The most distinctive residue at this site on the tRNA 5-methylaminomethyl-2-thiouridine synthase TusB from Pseudohongiella nitratireducens is a histidine near the end of a helix, just before the chain turns into its last strand. The binder was a 125-residue nanobody. All structures and outcomes here were computed rather than measured, so take them as plausible but untested predictions.

Target sequence: MTTLHMIASSAHSRDGMADCLALLSPGDGVVLMEEGVLALSRPGLEILQLLAEKLGTSDALYYMQDDLLARGLSAPPDWQGIDMNRLVELHCQHDKSLTWY

Starting nanobody: QVQLQESGGGLVQAGGSLRLSCAASGHTSSIHLMGWFRQAPGKEREFVGAILWSGGVTSYADSVKDRFTISRDNAKNTVYLEMNNLKPEDTAVYYCAAKPEIRLGHVIVFPLHYWGQGTQVTVSS

Predicted structure:
């Protein structure tokens, strides 16, 4: 059973990001959206590194492209920018999804 | 609970068209998205396409892009899969699936898909 974790709150929100990290398993995916994309303004942020380590890959780390651009941010190259069509596909590729807000 | 019922499957010649329907009943106001999956004999179930219940955003697998279209009739709580230019490799049992939205405080859960029983599509040459 795999889970898509959608993080819609600030990267500095300890409840949502810490809860996501605690539940994260290999085969899961992570999508930053809305204010959650602010985590990418600090690419050295420790929680981002821990997500990648727990997944064992960066290929399942995503952000909503429009949310990032609306905030004038740039993303590190190892995170995947996606649109709503790709988000719908990711929803269907995982057995459940969680939104942290 | 949500119950899903597919219809519209059948036998069609290559190059032909079919329209599948998936009628949702029960607690349908909880539905977040609905989609179509298919399973050919001896293969794993694969994603075909899906539509968000609110706003109507669609997504499709690459193998069916530009040939299949998903639409929705809000009044009937029904999703359609229009399949055009069908090929023998499209032969499969087609399943409708849905993800509901469940709000639990400050987390939203979209748990395991509800599934229909499937409808057979057979494309002959």
């Amino acid at each position: 059973m795999t889970t898509l974790h959608m993080i819609a709150s600030s990267a500095h929100s300890r409840d949502g990001m810490a809860d996501c990290l605690a539940l994260l398993s290999p085969g899961d995916g992570v999508v930053l959206m809305e204010e959650g994309v602010l985590a990418l303004s600090r690419p050295g942020l420790e929680i981002l590194q821990l997500l990648a380590e727990k997944l064992g890959t960066s290929d399942a780390l995503y952000y909503m492209q429009d949310d990032l651009l609306a905030r004038g941010l740039s993303a590190p190259p190892d995170w995947q920018g996606i649109d709503m069509n790709r988000l719908v596909e990711l929803h269907c590729q995982h057995d459940k999804s969680l939104t942290w807000y | 609970q949500v119950q899903l019922q597919e219809s519209g499957g059948g036998l069609v010649q290559a190059g032909g068209s079919l329209r599948l329907s998936c009628a949702a009943s029960g607690h349908t106001s909880s539905i977040h998205l609905m989609g179509w999956f298919r399973q050919a004999p001896g293969k794993e179930r694969e994603f075909v396409g899906a539509i968000l219940w609110s706003g109507g955003v669609t997504s499709y697998a690459d193998s069916v892009k530009d040939r299949f279209t998903i639409s929705r009739d809000n009044a009937k709580n029904t999703v359609y899969l229009e399949m055009n230019n069908l090929k023998p490799e499209d032969t499969a049992v087609y399943y409708c699936a849905a993800k509901p939205e469940i709000r639990l405080g400050h987390v939203i859960v979209f748990p395991l898909h509800y599934w229909g029983q499937g409808t057979q599509v057979t494309v002959s040459s």

Numbering runs sequentially along each chain, with no antibody scheme. In the starting model, the binder's CDR3 ran along the target from Asp95 to Tyr101, paired backbone to backbone, while CDR1, CDR2 and framework residues covered the helix carrying that histidine, target His91. Every mutation was made in the binder, on the best design so far, which I call the template.

## Design 1: Phe110Tyr + Leu112Glu

Phe110Tyr + Leu112Glu seemed to help predicted binding, and the pair was carried into the template. In CDR3, Tyr110 did what phenylalanine had done, lying against target Met6, His91 and Ser97 and pairing with the Ser97 backbone. Glu112 exchanged a backbone hydrogen bond to target Asp95 for packing against Met1 and Asp95. Binder His32 also gained a hydrogen bond to target His91. This design alone could not show which mutation mattered.

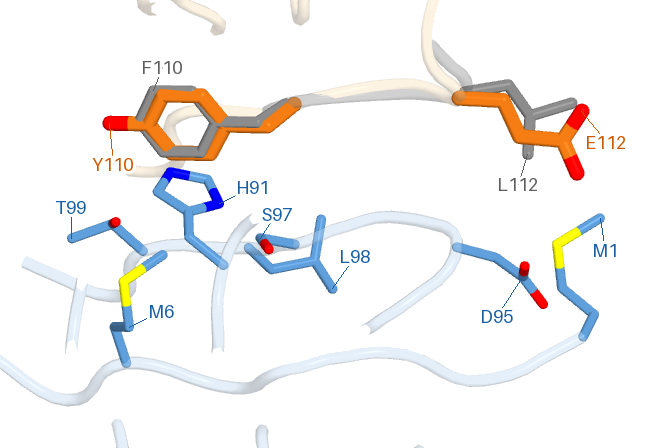
Phe110Tyr + Leu112Glu near target Met1, Met6, His91, Asp95 and Ser97, with old side chains gray, new ones orange and target residues blue. The close-ups each come from a single predicted structure, whose polar contacts are dashed; a bond that most other predictions lack is treated as absent in the text.

## Design 2: Glu112Lys

Think of Glu112Lys as a downgrade to modelled binding. Lysine still reached target Met1 but left Asp95, and binder His106 lost its hold on target Arg14. A positive charge may be less welcome than a negative one beside the target's amino terminus.

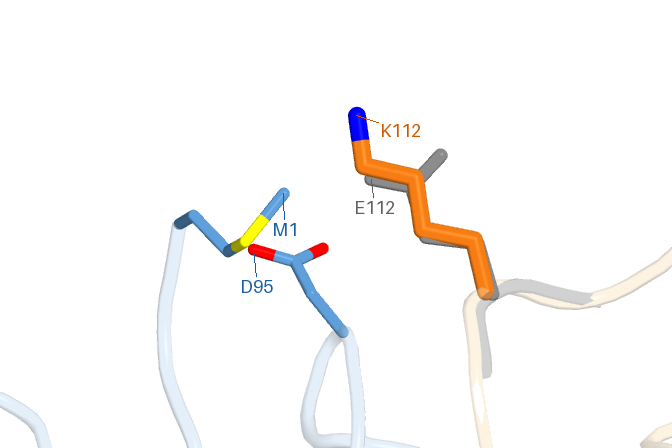
Glu112Lys with target Met1 and Asp95.

## Design 3: His106Val

For His106Val, the predicted call was reduced binding. This CDR3 histidine had leaned on target Arg14 and hydrogen-bonded to it. Valine kept only the backbone pairing with target Tyr101, presumably being too short and nonpolar to engage the arginine.

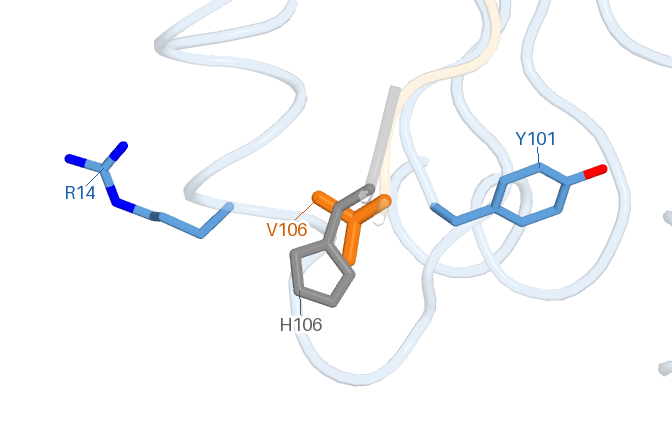
His106Val with target Arg14 and Tyr101.

## Design 4: Leu33Lys

Leu33Lys made the binder inferior to the template in expected binding. In CDR1, lysine kept leucine's packing on target His91 and Cys92 and added a hydrogen bond to His91, but binder His32 lost its contacts with that histidine. I infer that the charge disturbed a spot better suited to a hydrophobic side chain, and that new bonds to target Asn85 elsewhere did not compensate.

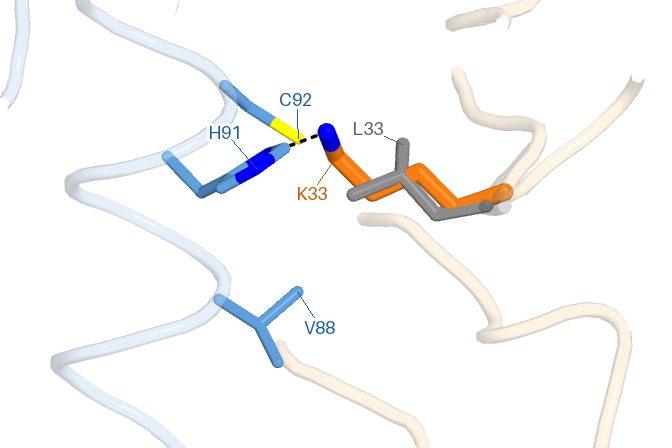
Leu33Lys with target Val88, His91 and Cys92.

## Design 5: Lys99Leu

Lys99Leu probably gave a worse binder, going by the model. The CDR3 lysine had rested on target His91 and donated a hydrogen bond to the Asp95 backbone. Leucine touched target His91 and Cys92, but its side chain has no donor. Packing apparently could not replace a polar link to the turn after the helix.

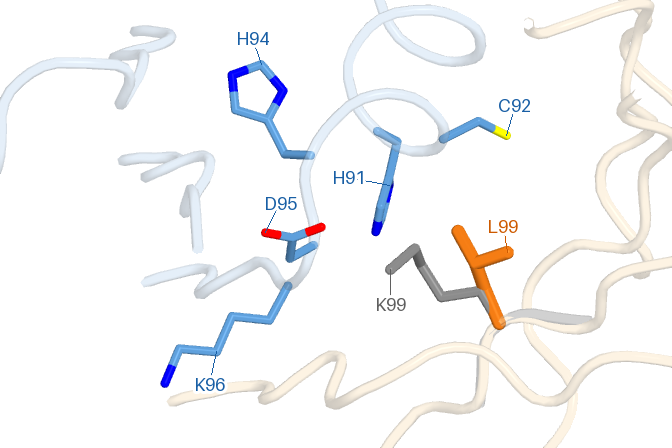
Lys99Leu with target His91, Cys92, His94 and Asp95.

## Design 6: Lys99Arg

The computed change in binding for Lys99Arg was an increase, and Arg99 joined the template. Arginine stayed against target His91 and hydrogen-bonded to the backbones of His91, His94 and Asp95, where lysine had bonded only to Asp95. Its broad guanidinium group can serve several carbonyls at once, which likely suits the end of a helix. The gain came despite the loss of the hydrogen bond from binder His106 to target Arg14.

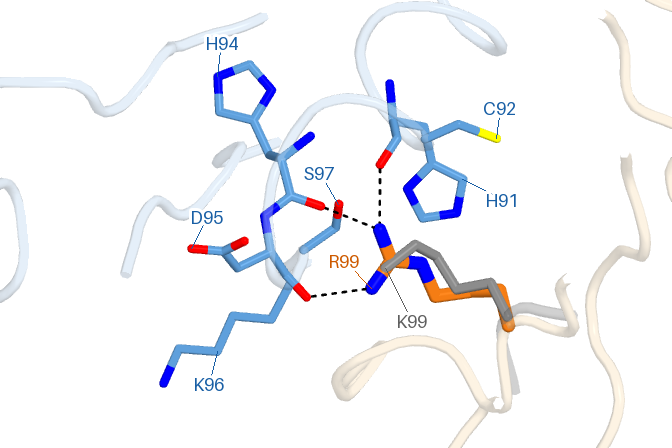
Lys99Arg with target His91, His94, Asp95 and Ser97.

## Design 7: Ala50Leu + Val107Ile

Ala50Leu + Val107Ile seemed to hurt predicted binding badly. In the template, Ala50 of CDR2 only grazed target Val88 and Cys92, while Val107 of CDR3 sat on target Trp100. The mutant could not be placed reliably on the target, so there were no new contacts to interpret. Both mutations added bulk, making crowding a reasonable guess, but neither could be singled out.

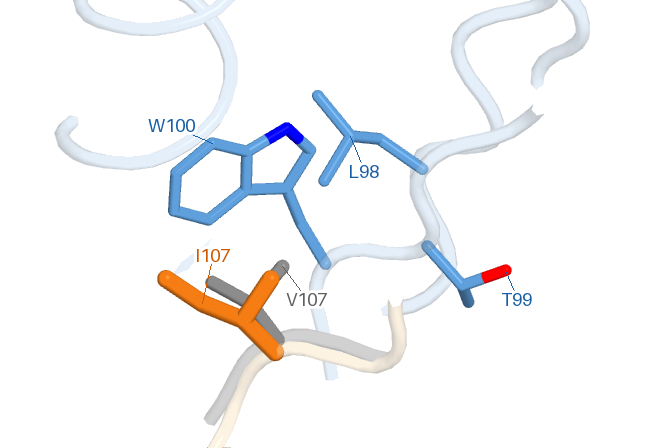
Val107Ile with target Leu98, Thr99 and Trp100.

## Design 8: Tyr110Phe + Glu112Leu

Tyr110Phe + Glu112Leu amounted to a downgrade in modelled binding. It restored the starting residues at both positions, now with Arg99 present. Phe110 kept tyrosine's contacts, and Leu112 touched target Asp95 as well as Met1. The contacts did not explain the loss, though it agreed with design 1.

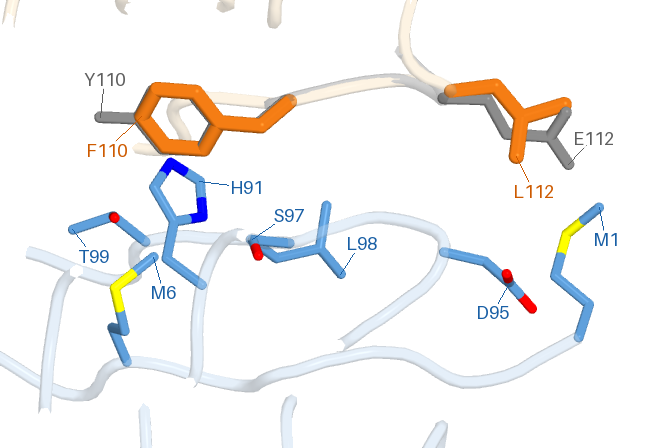
Tyr110Phe + Glu112Leu with target Met1, Met6, His91, Asp95 and Ser97.

## Design 9: Val57Ile

The prediction for Val57Ile was essentially no effect on binding, so the template kept valine. The extra carbon turned a glancing CDR2 contact with target Met84 into proper packing, but a closer fit there appeared to be worth little.

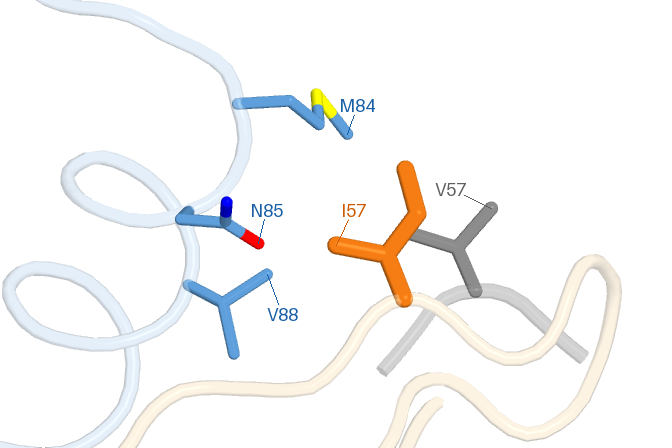
Val57Ile with target Met84, Asn85 and Val88.

## Design 10: Arg103Asp

Arg103Asp made the binder superior to the template in predicted binding, and it was carried forward. The CDR3 arginine had no stable partner on the target, whereas aspartate packed against target Tyr101 and hydrogen-bonded to it. A short hydrogen-bond acceptor plausibly helped fasten the loop to the target's last residue.

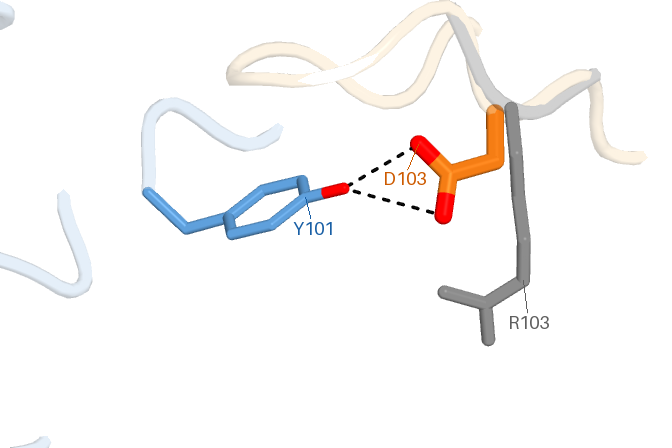
Arg103Asp with target Tyr101.

## Design 11: Tyr110Phe

Tyr110Phe was probably neutral for binding, according to the model, and tyrosine stayed. Phenylalanine lost contact with target Leu98 but kept Met6, His91 and Ser97. The hydroxyl therefore looked dispensable, which points to binder position 112 as the likelier source of the effects in designs 1 and 8.

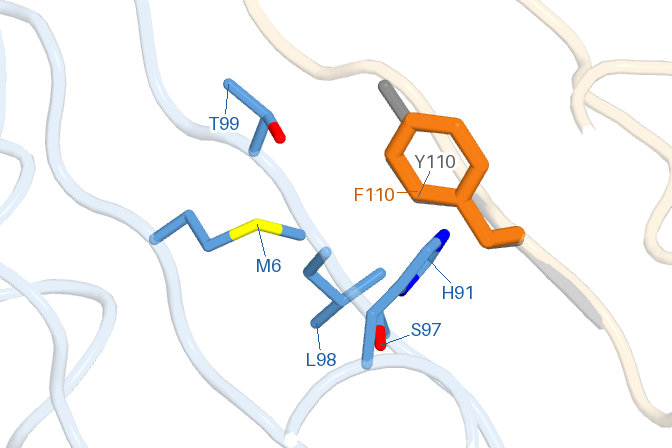
Tyr110Phe with target Met6, His91, Ser97 and Leu98.

## Design 12: Leu33Ser + Ser59Leu

Computed binding showed a large decrease for Leu33Ser + Ser59Leu. Ser33 gave up leucine's packing on target His91 and Cys92, and binder His32 also let go of target His91. In CDR2, Leu59 still touched target Val88 but lost serine's hydrogen bonds to Asn85. The pair removed both hydrophobic and polar contacts from the same helix, and either loss could have contributed.

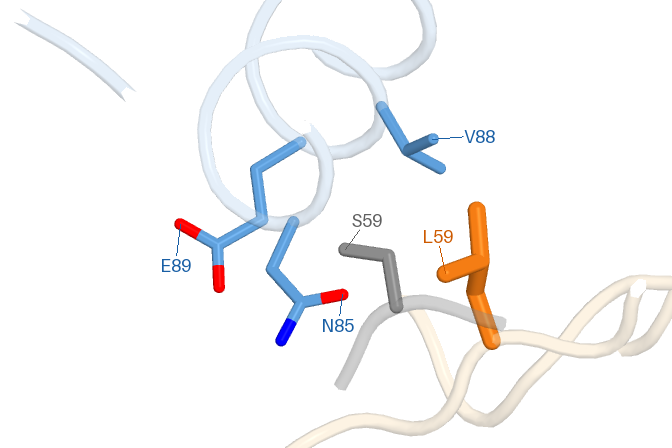
Ser59Leu with target Asn85, Val88 and Glu89.

## Design 13: Pro111Gly

Pro111Gly seemed to hurt binding in the model. Both residues merely brushed target Asp95 and Lys96, yet binder Asp103 lost target Tyr101 and binder Leu52 lost target Val88. Proline restricts the backbone and glycine frees it, so I suspect Pro111 helped hold CDR3 in shape.

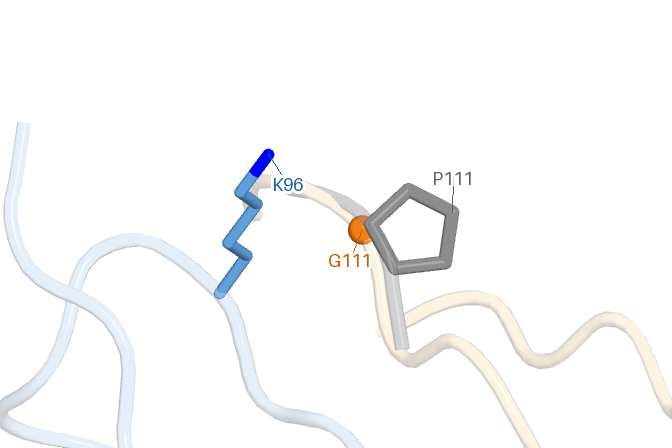
Pro111Gly with target Lys96.

## Design 14: Tyr110Trp

Think of Tyr110Trp as a major downgrade to predicted binding. Tryptophan kept its contacts with target His91 and Ser97, including the backbone pairing, but lost Met6 and Leu98. Binder His32 and Leu33 both came away from target His91. The indole was probably too large for a space that accepted either tyrosine or phenylalanine.

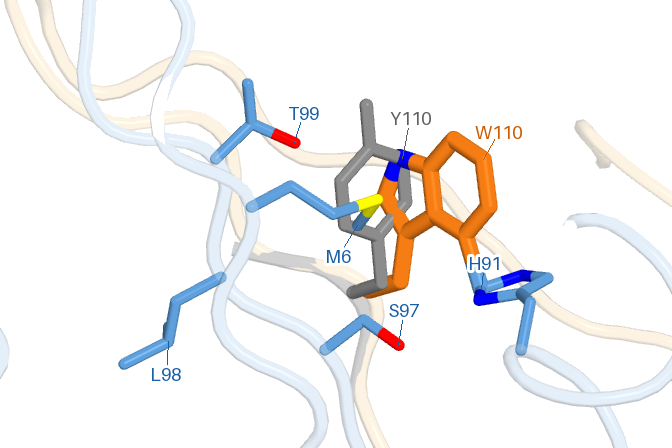
Tyr110Trp with target Met6, His91, Ser97 and Leu98.

## Design 15: Tyr110Asp

For Tyr110Asp, the predicted call was weaker binding. Aspartate held on to target Ser97 but no longer touched Met6, His91 or Leu98. A small, charged side chain presumably left bare the largely nonpolar surface that the ring had covered, and intact backbone pairing did not make up for it.

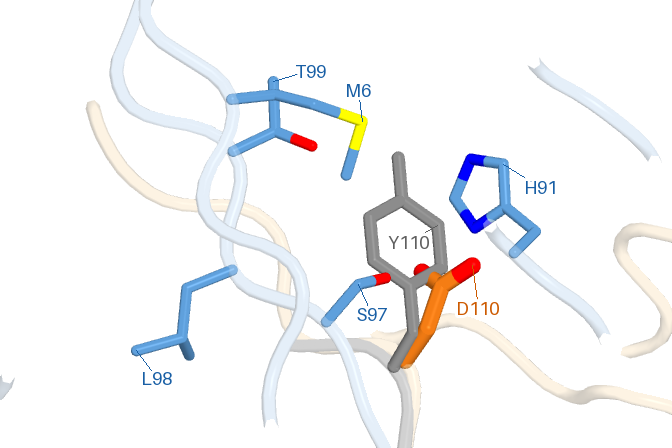
Tyr110Asp with target Met6, His91, Ser97 and Leu98.

## Design 16: Leu33Arg

Leu33Arg left the binder far inferior to the template in expected binding. Arginine lay against target Val88 instead of His91 and Cys92. Binder His32 lost target His91, and binder Leu52 lost target Val88. As with lysine, a long, charged side chain here appeared to unsettle its neighbours.

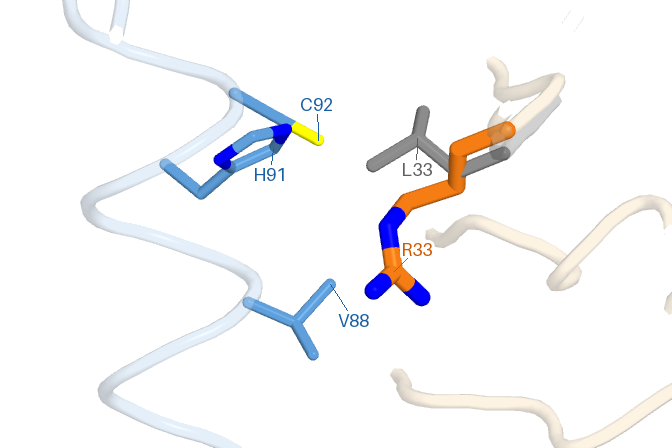
Leu33Arg with target Val88, His91 and Cys92.

## Design 17: Pro111Asp + Glu112Lys

Pro111Asp + Glu112Lys probably gave a much worse binder, as modelled. Asp111, like proline, only skimmed target Asp95 and Lys96, while Lys112 lost the packing on target Met1. Binder Asp103 again parted from target Tyr101. Removing the proline and introducing this lysine had each been unfavorable earlier, so both may have contributed, in unknown proportions.

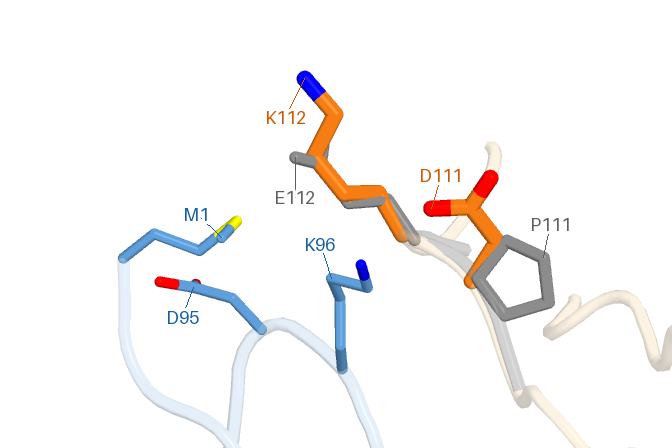
Pro111Asp + Glu112Lys with target Met1, Asp95 and Lys96.

## Design 18: Arg99Gln

The computed change in binding for Arg99Gln was a decrease. Glutamine made only faint contact with the target and lost arginine's hydrogen bonds to the backbones of target His91, His94 and Asp95. Although it can donate hydrogen bonds, it is shorter and uncharged, which suggests that polarity alone was not enough.

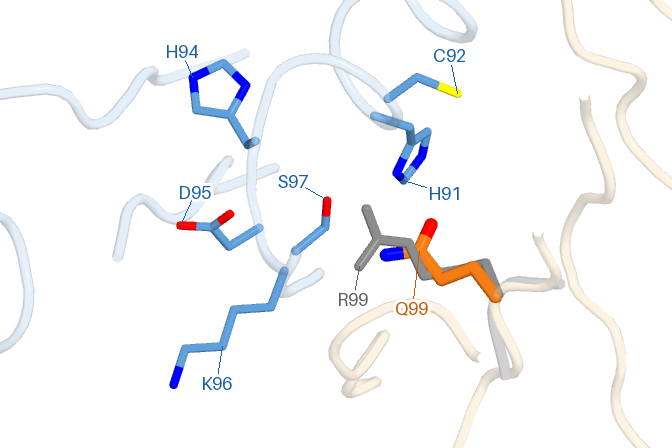
Arg99Gln with target His91, His94, Asp95, Lys96 and Ser97.

## Design 19: Ile108Gln

Ile108Gln seemed to weaken predicted binding. In CDR3, glutamine preserved both the backbone pairing with target Thr99 and the packing on Tyr101, so its own contacts did not explain the result. Binder Asp103, however, lost target Tyr101. Perhaps the branched, hydrophobic isoleucine had kept that ring where the aspartate could reach it.

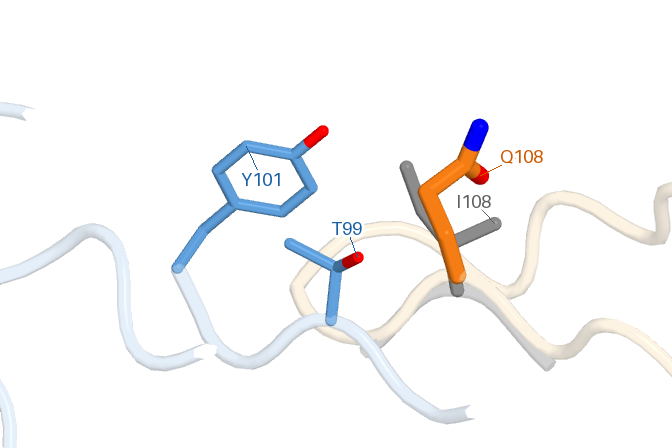
Ile108Gln with target Thr99 and Tyr101.

## The resulting nanobody

The best overall was design 10, which carried Lys99Arg + Arg103Asp + Phe110Tyr + Leu112Glu. It was predicted to bind far better than the starting nanobody, and its interface was modelled with confidence.

Final sequence: QVQLQESGGGLVQAGGSLRLSCAASGHTSSIHLMGWFRQAPGKEREFVGAILWSGGVTSYADSVKDRFTISRDNAKNTVYLEMNNLKPEDTAVYYCAARPEIDLGHVIVYPEHYWGQGTQVTVSS

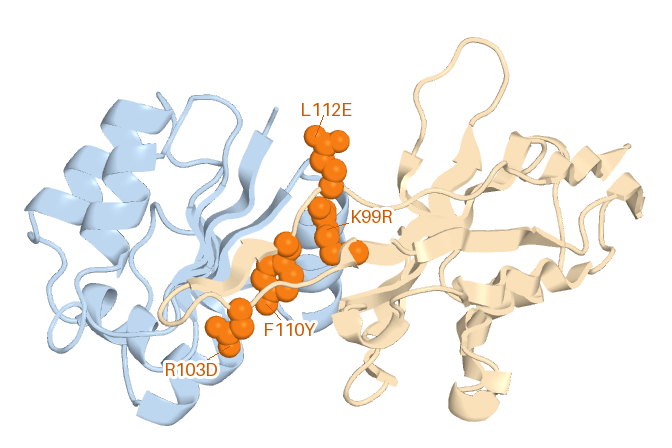
The whole final complex, with the target pale blue, the binder pale orange and the side chains that differ from the start as orange spheres.

## What this target wants

The predictions favor a binder that surrounds target His91 while pairing its CDR3 backbone with target Ser97, Thr99 and Tyr101. Around the histidine, they favor hydrophobic leucine at binder position 33, next to His32, and a tyrosine or phenylalanine ring at 110. At binder position 99 they prefer arginine, which reaches the target backbone where the helix ends.

Along the rest of CDR3, they favor Asp103 and Ile108 against target Tyr101, histidine over valine at binder position 106, proline at 111, and glutamate at 112 beside target Met1. Binder position 57 accepted valine or isoleucine about equally.

The changes to avoid in the binder, by these predictions, are positive charge at 33 or 112, leucine or glutamine at 99, tryptophan or aspartate at 110, glutamine at 108 and glycine at 111. Keeping small Ala50, hydrogen-bonding Ser59 and compact Val107 also looks prudent, although each was changed only alongside another mutation.